The target was a BP74 N-terminal domain-containing protein from Actinomycetes, and the sequence used may represent a single domain of it. The binding site spanned short strands, a bit of helix and neighbouring loops, mixing acidic and nonpolar side chains with exposed backbone.

Target sequence: MNTRIRVTARIAAFALAGVALAGCSADDDAVPSVATFEIEGQTFKIELDSAELVTHAKQLLAGEEVANIPVGTIVRDDPSVNEPWSWHIDPASLEFADFTTEVCDGLPEYVEDGTLTSDIYCPWLAKITAVEPLK

The starting binder was a 119-residue nanobody: QVQLVESGGGLVQAGGSLRLSCGASGTSKPPYEMGWYRQASGKQRELVASILRDGSTKYADSVKGRFTISRDNAKNTVYLQMNSLKPEDTAVYYCKAAIIINGILDDYWGQGTQVTVSS

Structure prediction before any mutation:
Amino acid sequence: MNTRIRVTARIAAFALAGVALAGCSADDDAVPSVATFEIEGQTFKIELDSAELVTHAKQLLAGEEVANIPVGTIVRDDPSVNEPWSWHIDPASLEFADFTTEVCDGLPEYVEDGTLTSDIYCPWLAKITAVEPLK
Amino acid sequence: QVQLVESGGGLVQAGGSLRLSCGASGTSKPPYEMGWYRQASGKQRELVASILRDGSTKYADSVKGRFTISRDNAKNTVYLQMNSLKPEDTAVYYCKAAIIINGILDDYWGQGTQVTVSS
């Protein structure tokens, strides 16, 4: 048997072909992008600063079962992409989680008025509604 | 596995200083937040100071101007410099860190270190 390493020759065609074809170009993966979320009739926006985050957000938007809670550090007195709120999530801190503690959960208005006392925001019921390039 | 290890507690005379350290191991990313809480005998645990990944800080009013929190993100370590210590600062001091592990954001706590300030 001098098939490539144990028959891996035909298998090499399988594996490499599949992986290589997954190389979707950066056609739709604009960075930075902005994700829009809705929670109980309110909206807020988060800047997405990596291709990994843009891909994750698009998976959520397509209804895939991936970690759905956006988690990040609150920056106050600077709306950034998040008008009309006066705060935003630091894009460098953004991660998605399946589960979080309750102390960071709440509505955007609770962040705005200080009812949410956590410096981390982790809205459990937020649902992504859009992902768009940041011009 | 995440572990928080405090050090630097002990017995000190009023007016003295101590420096507490807490290292977080078992995580690849800096915690979102690290902080110090304290619990005096018969009282509820209370926030002393906290510091975010970006260096932003908060202090309890009772320690403002006397205590300074800082962090070293490369070592995932937080420090509490305690100056002008008073007998009322006597407590067990606990380190806390907010960290995402395997898709779960949770709070992790150290075992505590005793600080005793004598007159």
């Amino acid at each position: 048997m001098n098939t490539r390493i144990r028959v891996t020759a035909r298998i090499a065609a399988f594996a490499l072909a599949g992986v290589a074809l997954a190389g979707c170009s950066a056609d739709d993966d604009a960075v930075p992008s902005v994700a829009t979320f809705e929670i109980e009739g309110q909206t807020f926006k988060i800047e997405l600063d990596s291709a990994e985050l843009v891909t994750h957000a698009k998976q959520l938007l397509a209804g895939e079962e991936v970690a759905n809670i956006p988690v990040g550090t609150i920056v106050r007195d600077d709306p950034s992409v998040n008008e009309p709120w006066s705060w935003h999530i630091d894009p460098a801190s953004l991660e998605f989680a399946d589960f979080t503690t309750e102390v960071c959960d709440g509505l955007p208005e609770y962040v705005e008025d200080g009812t949410l006392t956590s410096d981390i925001y982790c809205p459990w019921l937020a649902k992504i509604t859009a992902v768009e390039p940041l011009k | 596995q995440v572990q928080l290890v405090e050090s630097g507690g002990g017995l000190v005379q009023a007016g003295g200083s101590l420096r507490l350290s807490c290292g977080a191991s078992g995580t690849s990313k800096p915690p979102y937040e690290m902080g110090w809480y304290r619990q005096a005998s018969g009282k509820q645990r209370e926030l002393v100071a906290s510091i975010l990944r970006d260096g932003s800080t908060k202090y309890a009013d009772s320690v403002k101007g006397r205590f300074t929190i800082s962090r070293d993100n490369a070592k995932n370590t937080v420090y509490l410099q305690m100056n002008s210590l008073k007998p009322e600062d006597t407590a067990v001091y606990y380190c806390k860190a907010a960290i995402i592990i395997n898709g779960i954001l949770d709070d992790y706590w150290g075992q505590g270190t005793q600080v005793t300030v004598s007159s």

Numbering runs sequentially along each chain and follows no antibody scheme. All structures and effects on binding described here were computed, and none was measured.

In the starting model, the binder's CDR1 lay against the target's Val71, Gly72, Ser93, Glu95 and Ile120. CDR2 reached the target's Glu95 and Asp119, while CDR3 touched Val71 and Glu95 and paired backbone to backbone with the target loop from Asp98 to Thr101. This nanobody was the first lead.

## Design 1: L52G and L105D

The binder's Leu52, in CDR2, rested against the target's Asp119. Its Leu105, in CDR3, lay on the target's Thr100 and formed backbone hydrogen bonds with Phe99 and Thr101. Replacing them with glycine and aspartate had a strongly negative predicted effect, and the starting design remained the lead.

The model could not place the variant reliably. Both edits removed nonpolar surface, and one brought a negative charge to an acidic site, but their contributions could not be separated.

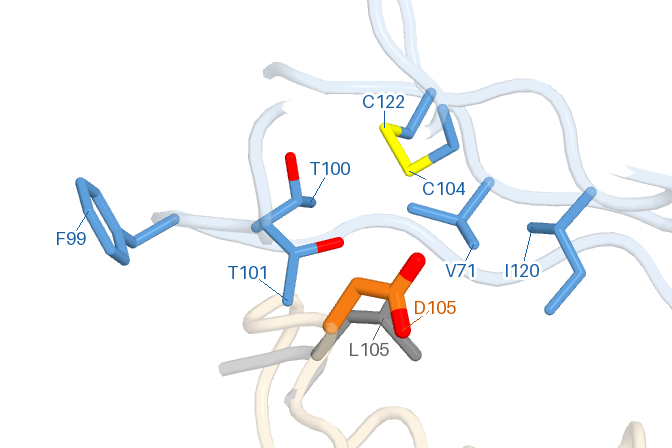
L105D laid onto the earlier design's pose near the target's Val71 and Phe99 to Thr101, with the old side chain gray, the new one orange and target residues blue. These views use one predicted model apiece and draw its polar contacts as dashes; a bond that most other predictions lack is treated as absent in the text.

## Design 2: L52Y

This edit put tyrosine in place of the CDR2 leucine that touched the target's Asp119. The design underperformed the current lead in silico by a wide margin and was dropped.

No dependable pose emerged. The ring may have been too bulky for the space beside Asp119.

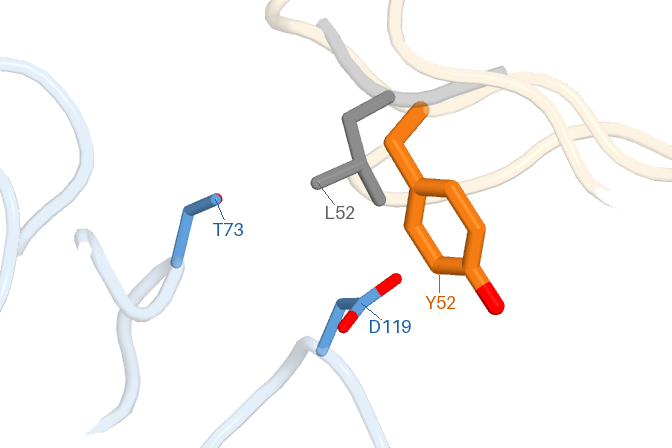
L52Y with the target's Thr73 and Asp119.

## Design 3: K29S

Lys29 in CDR1 leaned on the target's Glu95 and formed a salt bridge with it. With serine there, the predicted effect was neutral, so lysine stayed.

Serine only grazed Glu95. The salt bridge appeared dispensable, perhaps because the binder's Arg53 also paired with that glutamate.

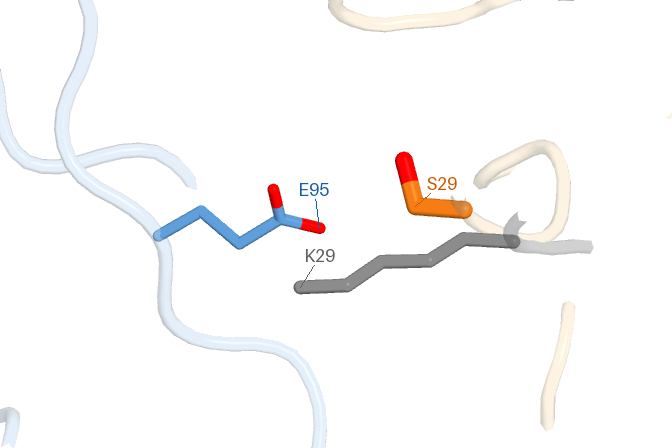
K29S with the target's Glu95.

## Design 4: P30I

Pro30 in CDR1, which had no consistent contact with the target, became isoleucine. The predicted effect was positive, and this design became the current lead.

Isoleucine made no lasting contact either, and the binder's Lys29 kept its salt bridge but stopped packing against the target's Glu95. The contacts did not explain the gain. Removing proline's backbone constraint may have let CDR1 settle more favorably.

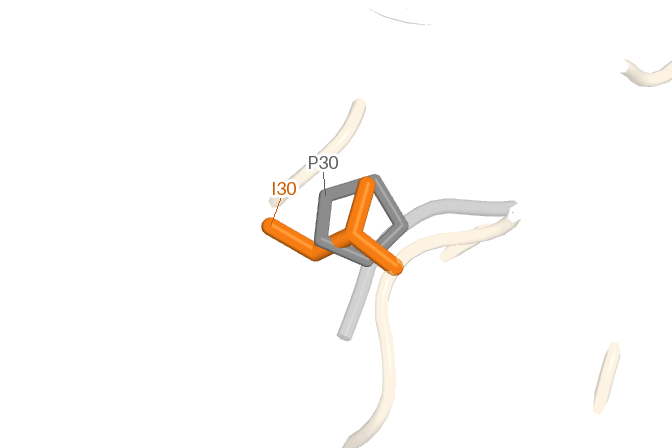
P30I, with no target residue near enough to be drawn.

## Design 5: A98L

The binder's Ala98, at the base of CDR3, just brushed the target's Ile120. The leucine version outperformed the current lead in silico, and A98L was carried forward alongside P30I.

Leucine also made only marginal contact with Ile120. Further along the loop, the binder's Leu105 gained packing against the target's Val71 and lost its backbone hydrogen bond to Thr101. The larger side chain may therefore have acted indirectly, by repositioning CDR3.

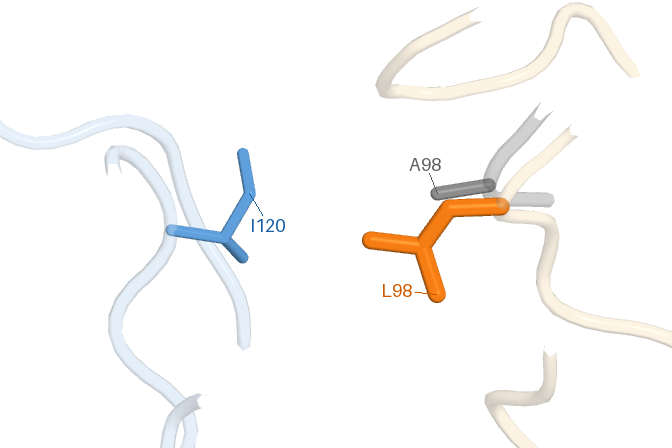
A98L with the target's Ile120.

## Design 6: G103Y and D106H

In CDR3, Gly103 hydrogen-bonded through its backbone to that of the target's Asp98 and Phe99, while Asp106 hardly reached the target's Thr101. Changing them to tyrosine and histidine had a large negative predicted effect, and neither edit was kept.

The predicted pose was too uncertain to interpret. Either edit could have disturbed the loop shape needed for backbone pairing.

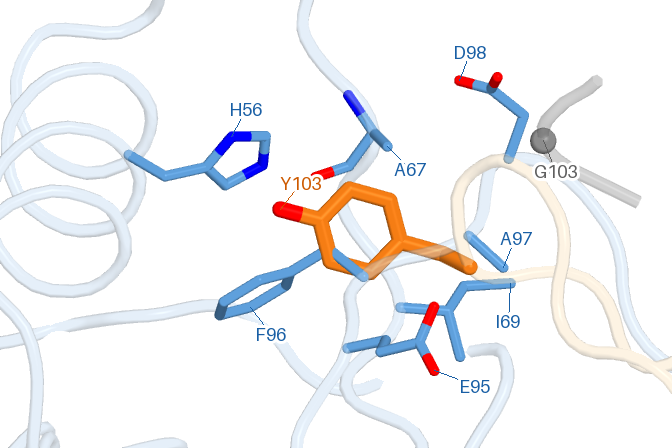
G103Y laid onto the earlier design's pose, near the target's His56, Ala67, Ile69 and Glu95 to Asp98.

## Design 7: I100L and G103H

The binder's Ile100, which sat against the target's Val71 and Glu95, became leucine. Gly103, paired with the backbone of the target's Asp98 and Phe99, became histidine. Together the edits outperformed the current lead in silico, and both joined P30I and A98L in the new lead.

Leu100 kept the old contacts and added the target's Ala97. His103 preserved the backbone pairing while its ring settled against the target's Ala67, Ala97 and Asp98. The binder's Leu105 also regained its hydrogen bond to Thr101. Covering the small nonpolar alanines plausibly helped, although neither edit could be credited alone.

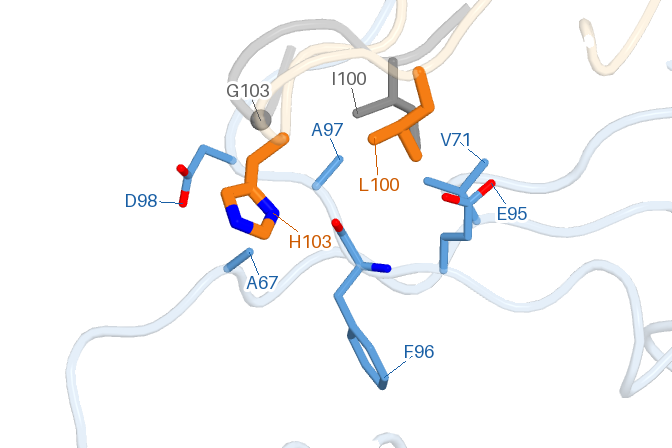
G103H and I100L with the target's Ala67, Val71 and Glu95 to Asp98.

## Design 8: Y32W

Tyr32 in CDR1 lay against the target's Val71, Gly72, Ser93, Glu95 and Ile120. It also hydrogen-bonded to Glu95 and to the backbone of Val71 and Ser93. With tryptophan in its place, the design underperformed badly in silico and was set aside.

Tryptophan retained the packing and the bond to Glu95, but lost the bonds to the target's backbone. The binder's Lys29 lost its salt bridge, Leu100 came off the target's Val71, and Glu33 moved away from the target's Asp119. The larger ring probably shifted its neighbours while failing to reproduce tyrosine's hydrogen bonding.

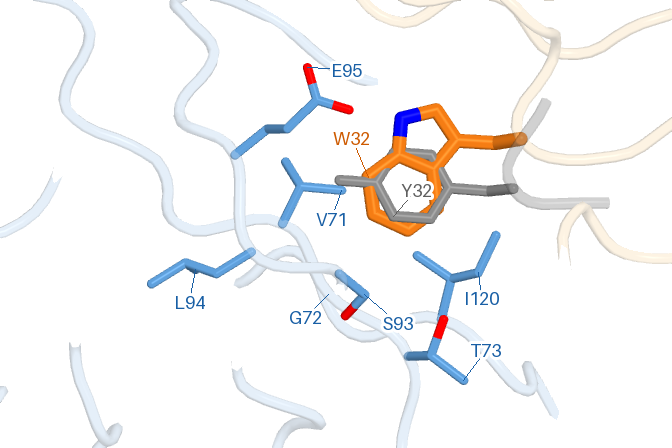
Y32W with the target's Val71 to Thr73, Ser93 to Glu95 and Ile120.

## Design 9: H103W

The binder's His103, resting on the target's Ala67, Ala97 and Asp98, was enlarged to tryptophan. The design performed on a par with the current lead in silico, and histidine was retained.

Tryptophan kept the backbone pairing and the contacts with Ala67 and Asp98, trading Ala97 for the target's His56 and Phe96. This position evidently had room for a large ring, so bulk at 103 alone was an unlikely explanation for design 6.

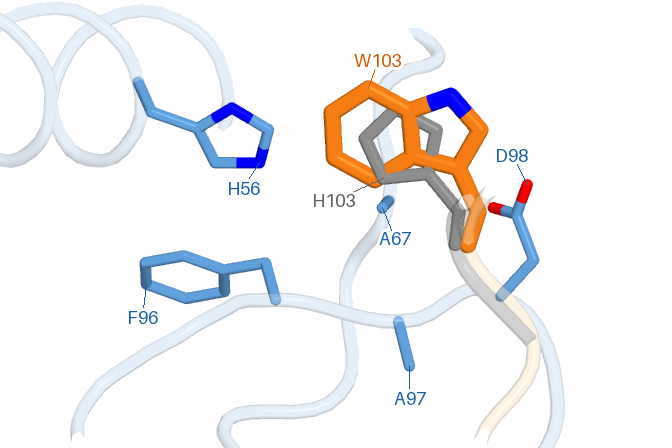
H103W with the target's His56, Ala67 and Phe96 to Asp98.

## Design 10: I104L and L105T

The binder's Ile104 touched the target's Phe99. Its Leu105 lay against the target's Val71 and Thr100 and paired with the backbone of Phe99 and Thr101. The predicted effect of substituting leucine and threonine, respectively, was strongly negative, and the lead was unchanged.

The model found no convincing pose. Threonine, shorter and more polar than leucine, may have covered Val71 and Thr100 poorly, but I104L could also have contributed.

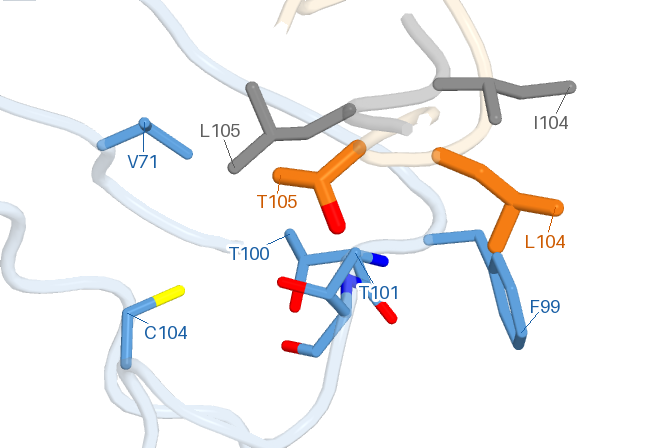
L105T and I104L laid onto the earlier design's pose, near the target's Val71, Phe99 to Thr101 and Cys104.

## Design 11: D107T

Asp107 in CDR3, in glancing contact with the target's Thr101, became threonine. The predicted effect was negligible, and the edit was not adopted.

Threonine was equally peripheral. The binder's Leu105 lost its backbone bond to Thr101, suggesting, as design 5 had, that this bond was not essential.

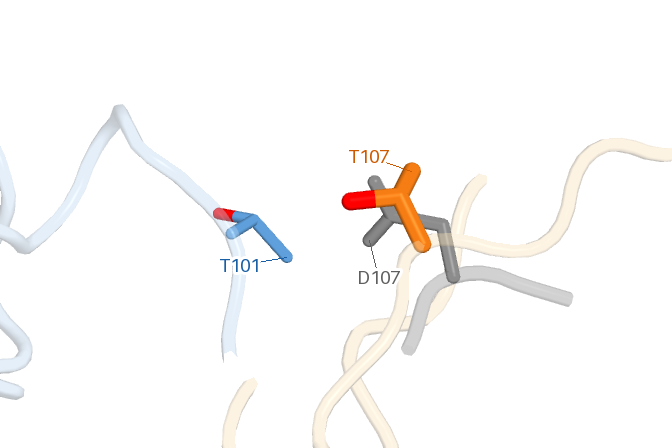
D107T with the target's Thr101.

## Design 12: L105I

Here the binder's Leu105, packed against the target's Val71 and Thr100 and backbone-paired with Phe99 and Thr101, was exchanged for its isomer. The design fell far short of the current lead in silico and was discarded.

Isoleucine made the same contacts, though the binder's Leu100 slipped off the target's Ala97. So small a change hardly accounted for the penalty. Branching closer to the backbone may have altered how CDR3 sat, and leucine's exact shape seemed to matter.

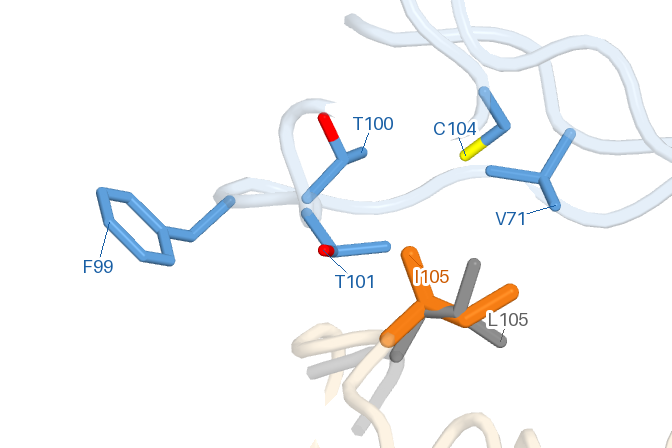
L105I with the target's Val71, Phe99 to Thr101 and Cys104.

## Design 13: Y32L

Leucine replaced the CDR1 tyrosine that packed among and hydrogen-bonded to the target's Val71, Ser93 and Glu95. The predicted effect was sharply negative, so tyrosine stayed.

Leucine touched only the target's Ile120 and made no hydrogen bonds. The binder's Asp54 drew near the like-charged Asp90 of the target, and Leu105 lost its bond to Thr101. A nonpolar side chain alone apparently could not hold this partly polar patch.

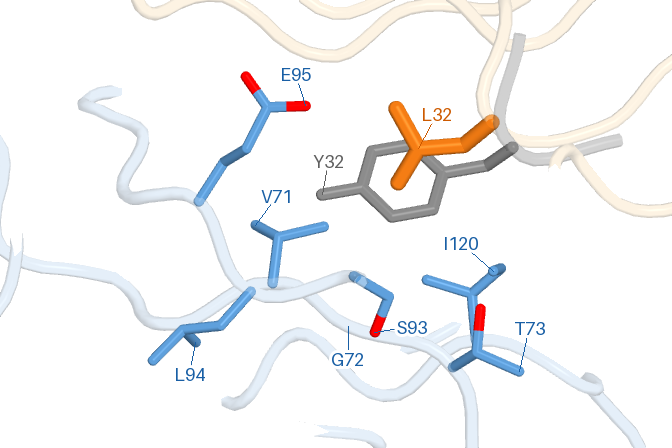
Y32L with the target's Val71 to Thr73, Ser93 to Glu95 and Ile120.

## Design 14: L52Y

The binder's Leu52, still against the target's Asp119, was again changed to tyrosine, now in the current lead. The design underperformed in silico, though less severely than design 2, and was not kept.

This time a pose formed, with tyrosine on the target's Asp119 and Ile120. However, the binder's Tyr32 lost its bond to the backbone of the target's Val71, and Glu33 moved away from Asp119. The ring may have gained contact at the cost of displacing CDR1.

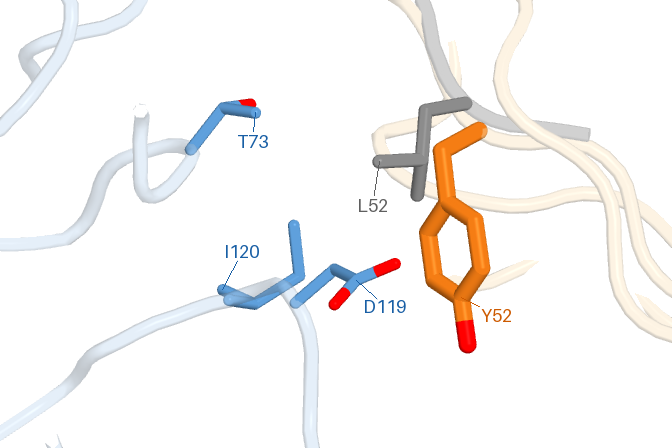
L52Y with the target's Thr73, Asp119 and Ile120.

## Design 15: Y32K

The binder's Tyr32, whose hydrogen-bond partners included the target's acidic Glu95, became lysine. A large negative predicted effect followed, leaving the lead as it was.

Lysine formed a salt bridge with Glu95, touched Val71 and bonded to the backbone of Ser93. It lost the remaining packing and the bond to Val71's backbone. Charge pairing seemingly could not make up for the fit of the tyrosine ring.

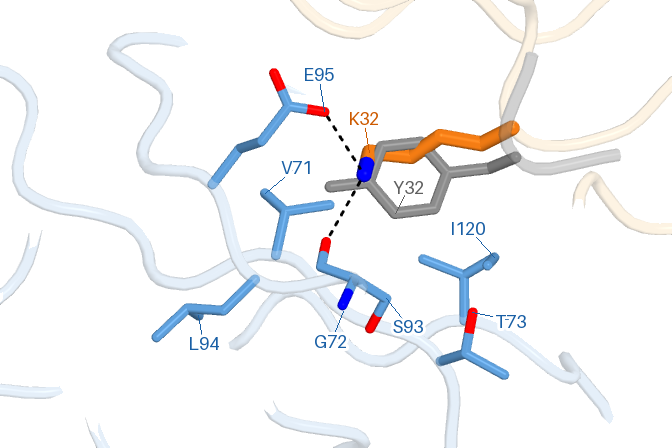
Y32K with the target's Val71 to Thr73, Ser93 to Glu95 and Ile120.

## Design 16: L52F

Phenylalanine took the place of the binder's Leu52 against the target's Asp119. It underperformed the current lead in silico, and leucine was retained.

The ring still touched Asp119, while the binder's Glu33 again moved away from that residue. Since phenylalanine and tyrosine both fared worse, ring size or shape was a likelier cause than tyrosine's hydroxyl.

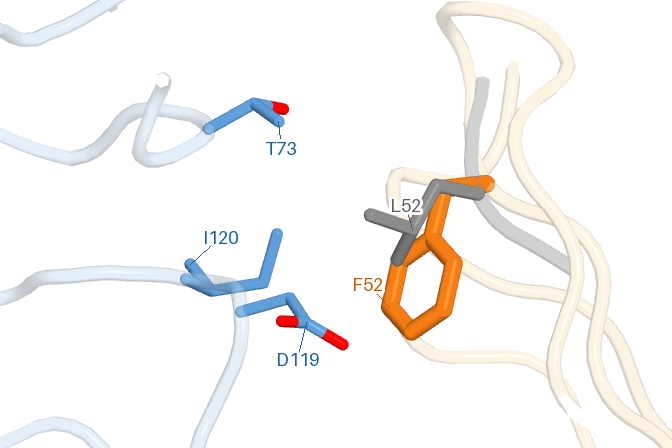
L52F with the target's Thr73, Asp119 and Ile120.

## Design 17: Y32N

Asparagine replaced the binder's Tyr32, which spanned the target's surface from Val71 and Ser93 to Glu95 and Ile120. The predicted effect was negative, and the edit was dropped.

Only a hydrogen bond to Glu95 survived, and the binder's Asp54 again approached the target's Asp90. Like the other replacements, asparagine lacked tyrosine's combination of packing and backbone bonding. The contacts did not explain why its penalty was milder.

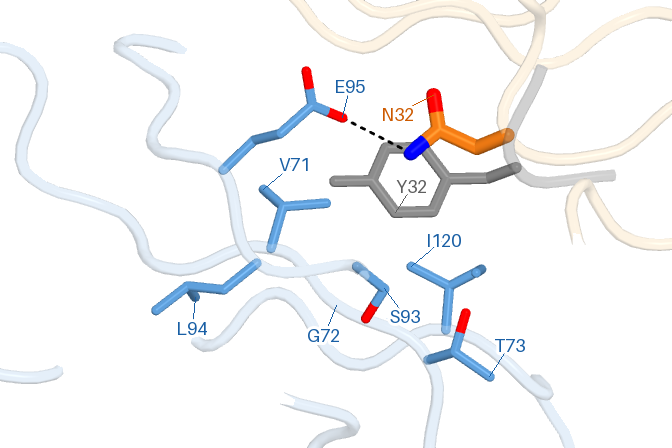
Y32N with the target's Val71 to Thr73, Ser93 to Glu95 and Ile120.

## Design 18: K58H

Lys58 in CDR2 formed a salt bridge with the target's Asp119 and was changed to histidine. The design roughly matched the current lead in silico and did not replace it.

Histidine had no persistent contact with the target. That salt bridge probably contributed little, as is common for ion pairs exposed to water.

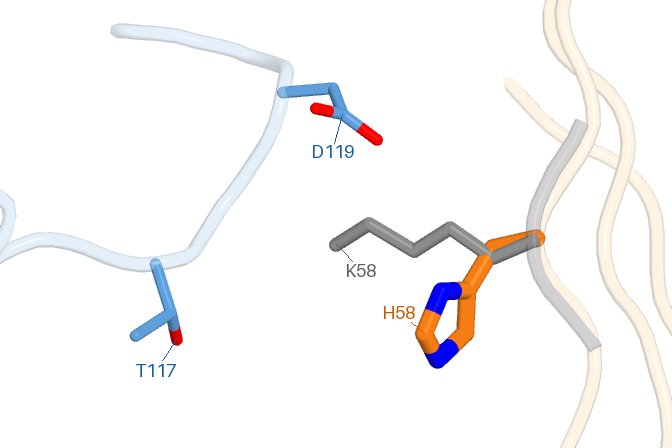
K58H with the target's Thr117 and Asp119.

## What the target wanted

Design 7 was the best overall, carrying P30I, A98L, I100L and G103H. It far outperformed the starting nanobody in silico, and its interface was predicted with confidence.

Final sequence: QVQLVESGGGLVQAGGSLRLSCGASGTSKIPYEMGWYRQASGKQRELVASILRDGSTKYADSVKGRFTISRDNAKNTVYLQMNSLKPEDTAVYYCKALILINHILDDYWGQGTQVTVSS

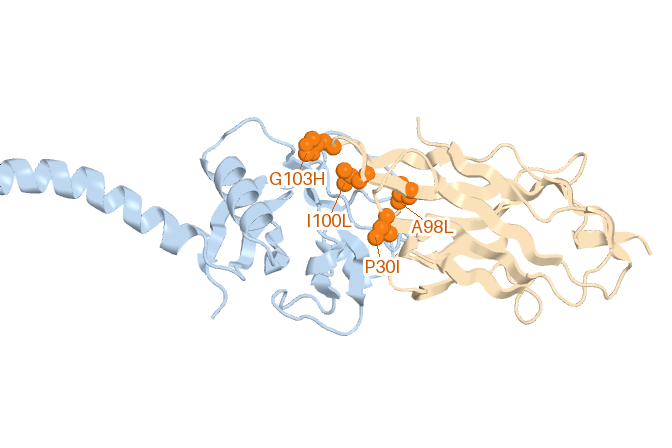
The final complex, with the target pale blue, the binder pale orange and side chains that differ from the start as orange spheres.

The predictions favored tyrosine at binder position 32, where it combined packing with hydrogen bonds to the target's Glu95 and the backbone of Val71 and Ser93. They also favored a CDR3 paired with the target's backbone around Asp98 and Phe99, with leucine at 105 covering Val71 and Thr100. Leucine at 100 and histidine at 103 together extended the interface over the target's Ala67 and Ala97, and tryptophan served about as well at 103. Leucine was preferred at 52, beside the target's Asp119. Isoleucine at 30 and leucine at 98 helped with little or no direct contact, perhaps by shaping the loops.

The salt bridges from the binder's Lys29 and Lys58 were each dispensable in the model, and position 107 tolerated threonine. The predictions argued against replacing Tyr32, putting an aromatic ring at 52, or altering Leu105, even to isoleucine.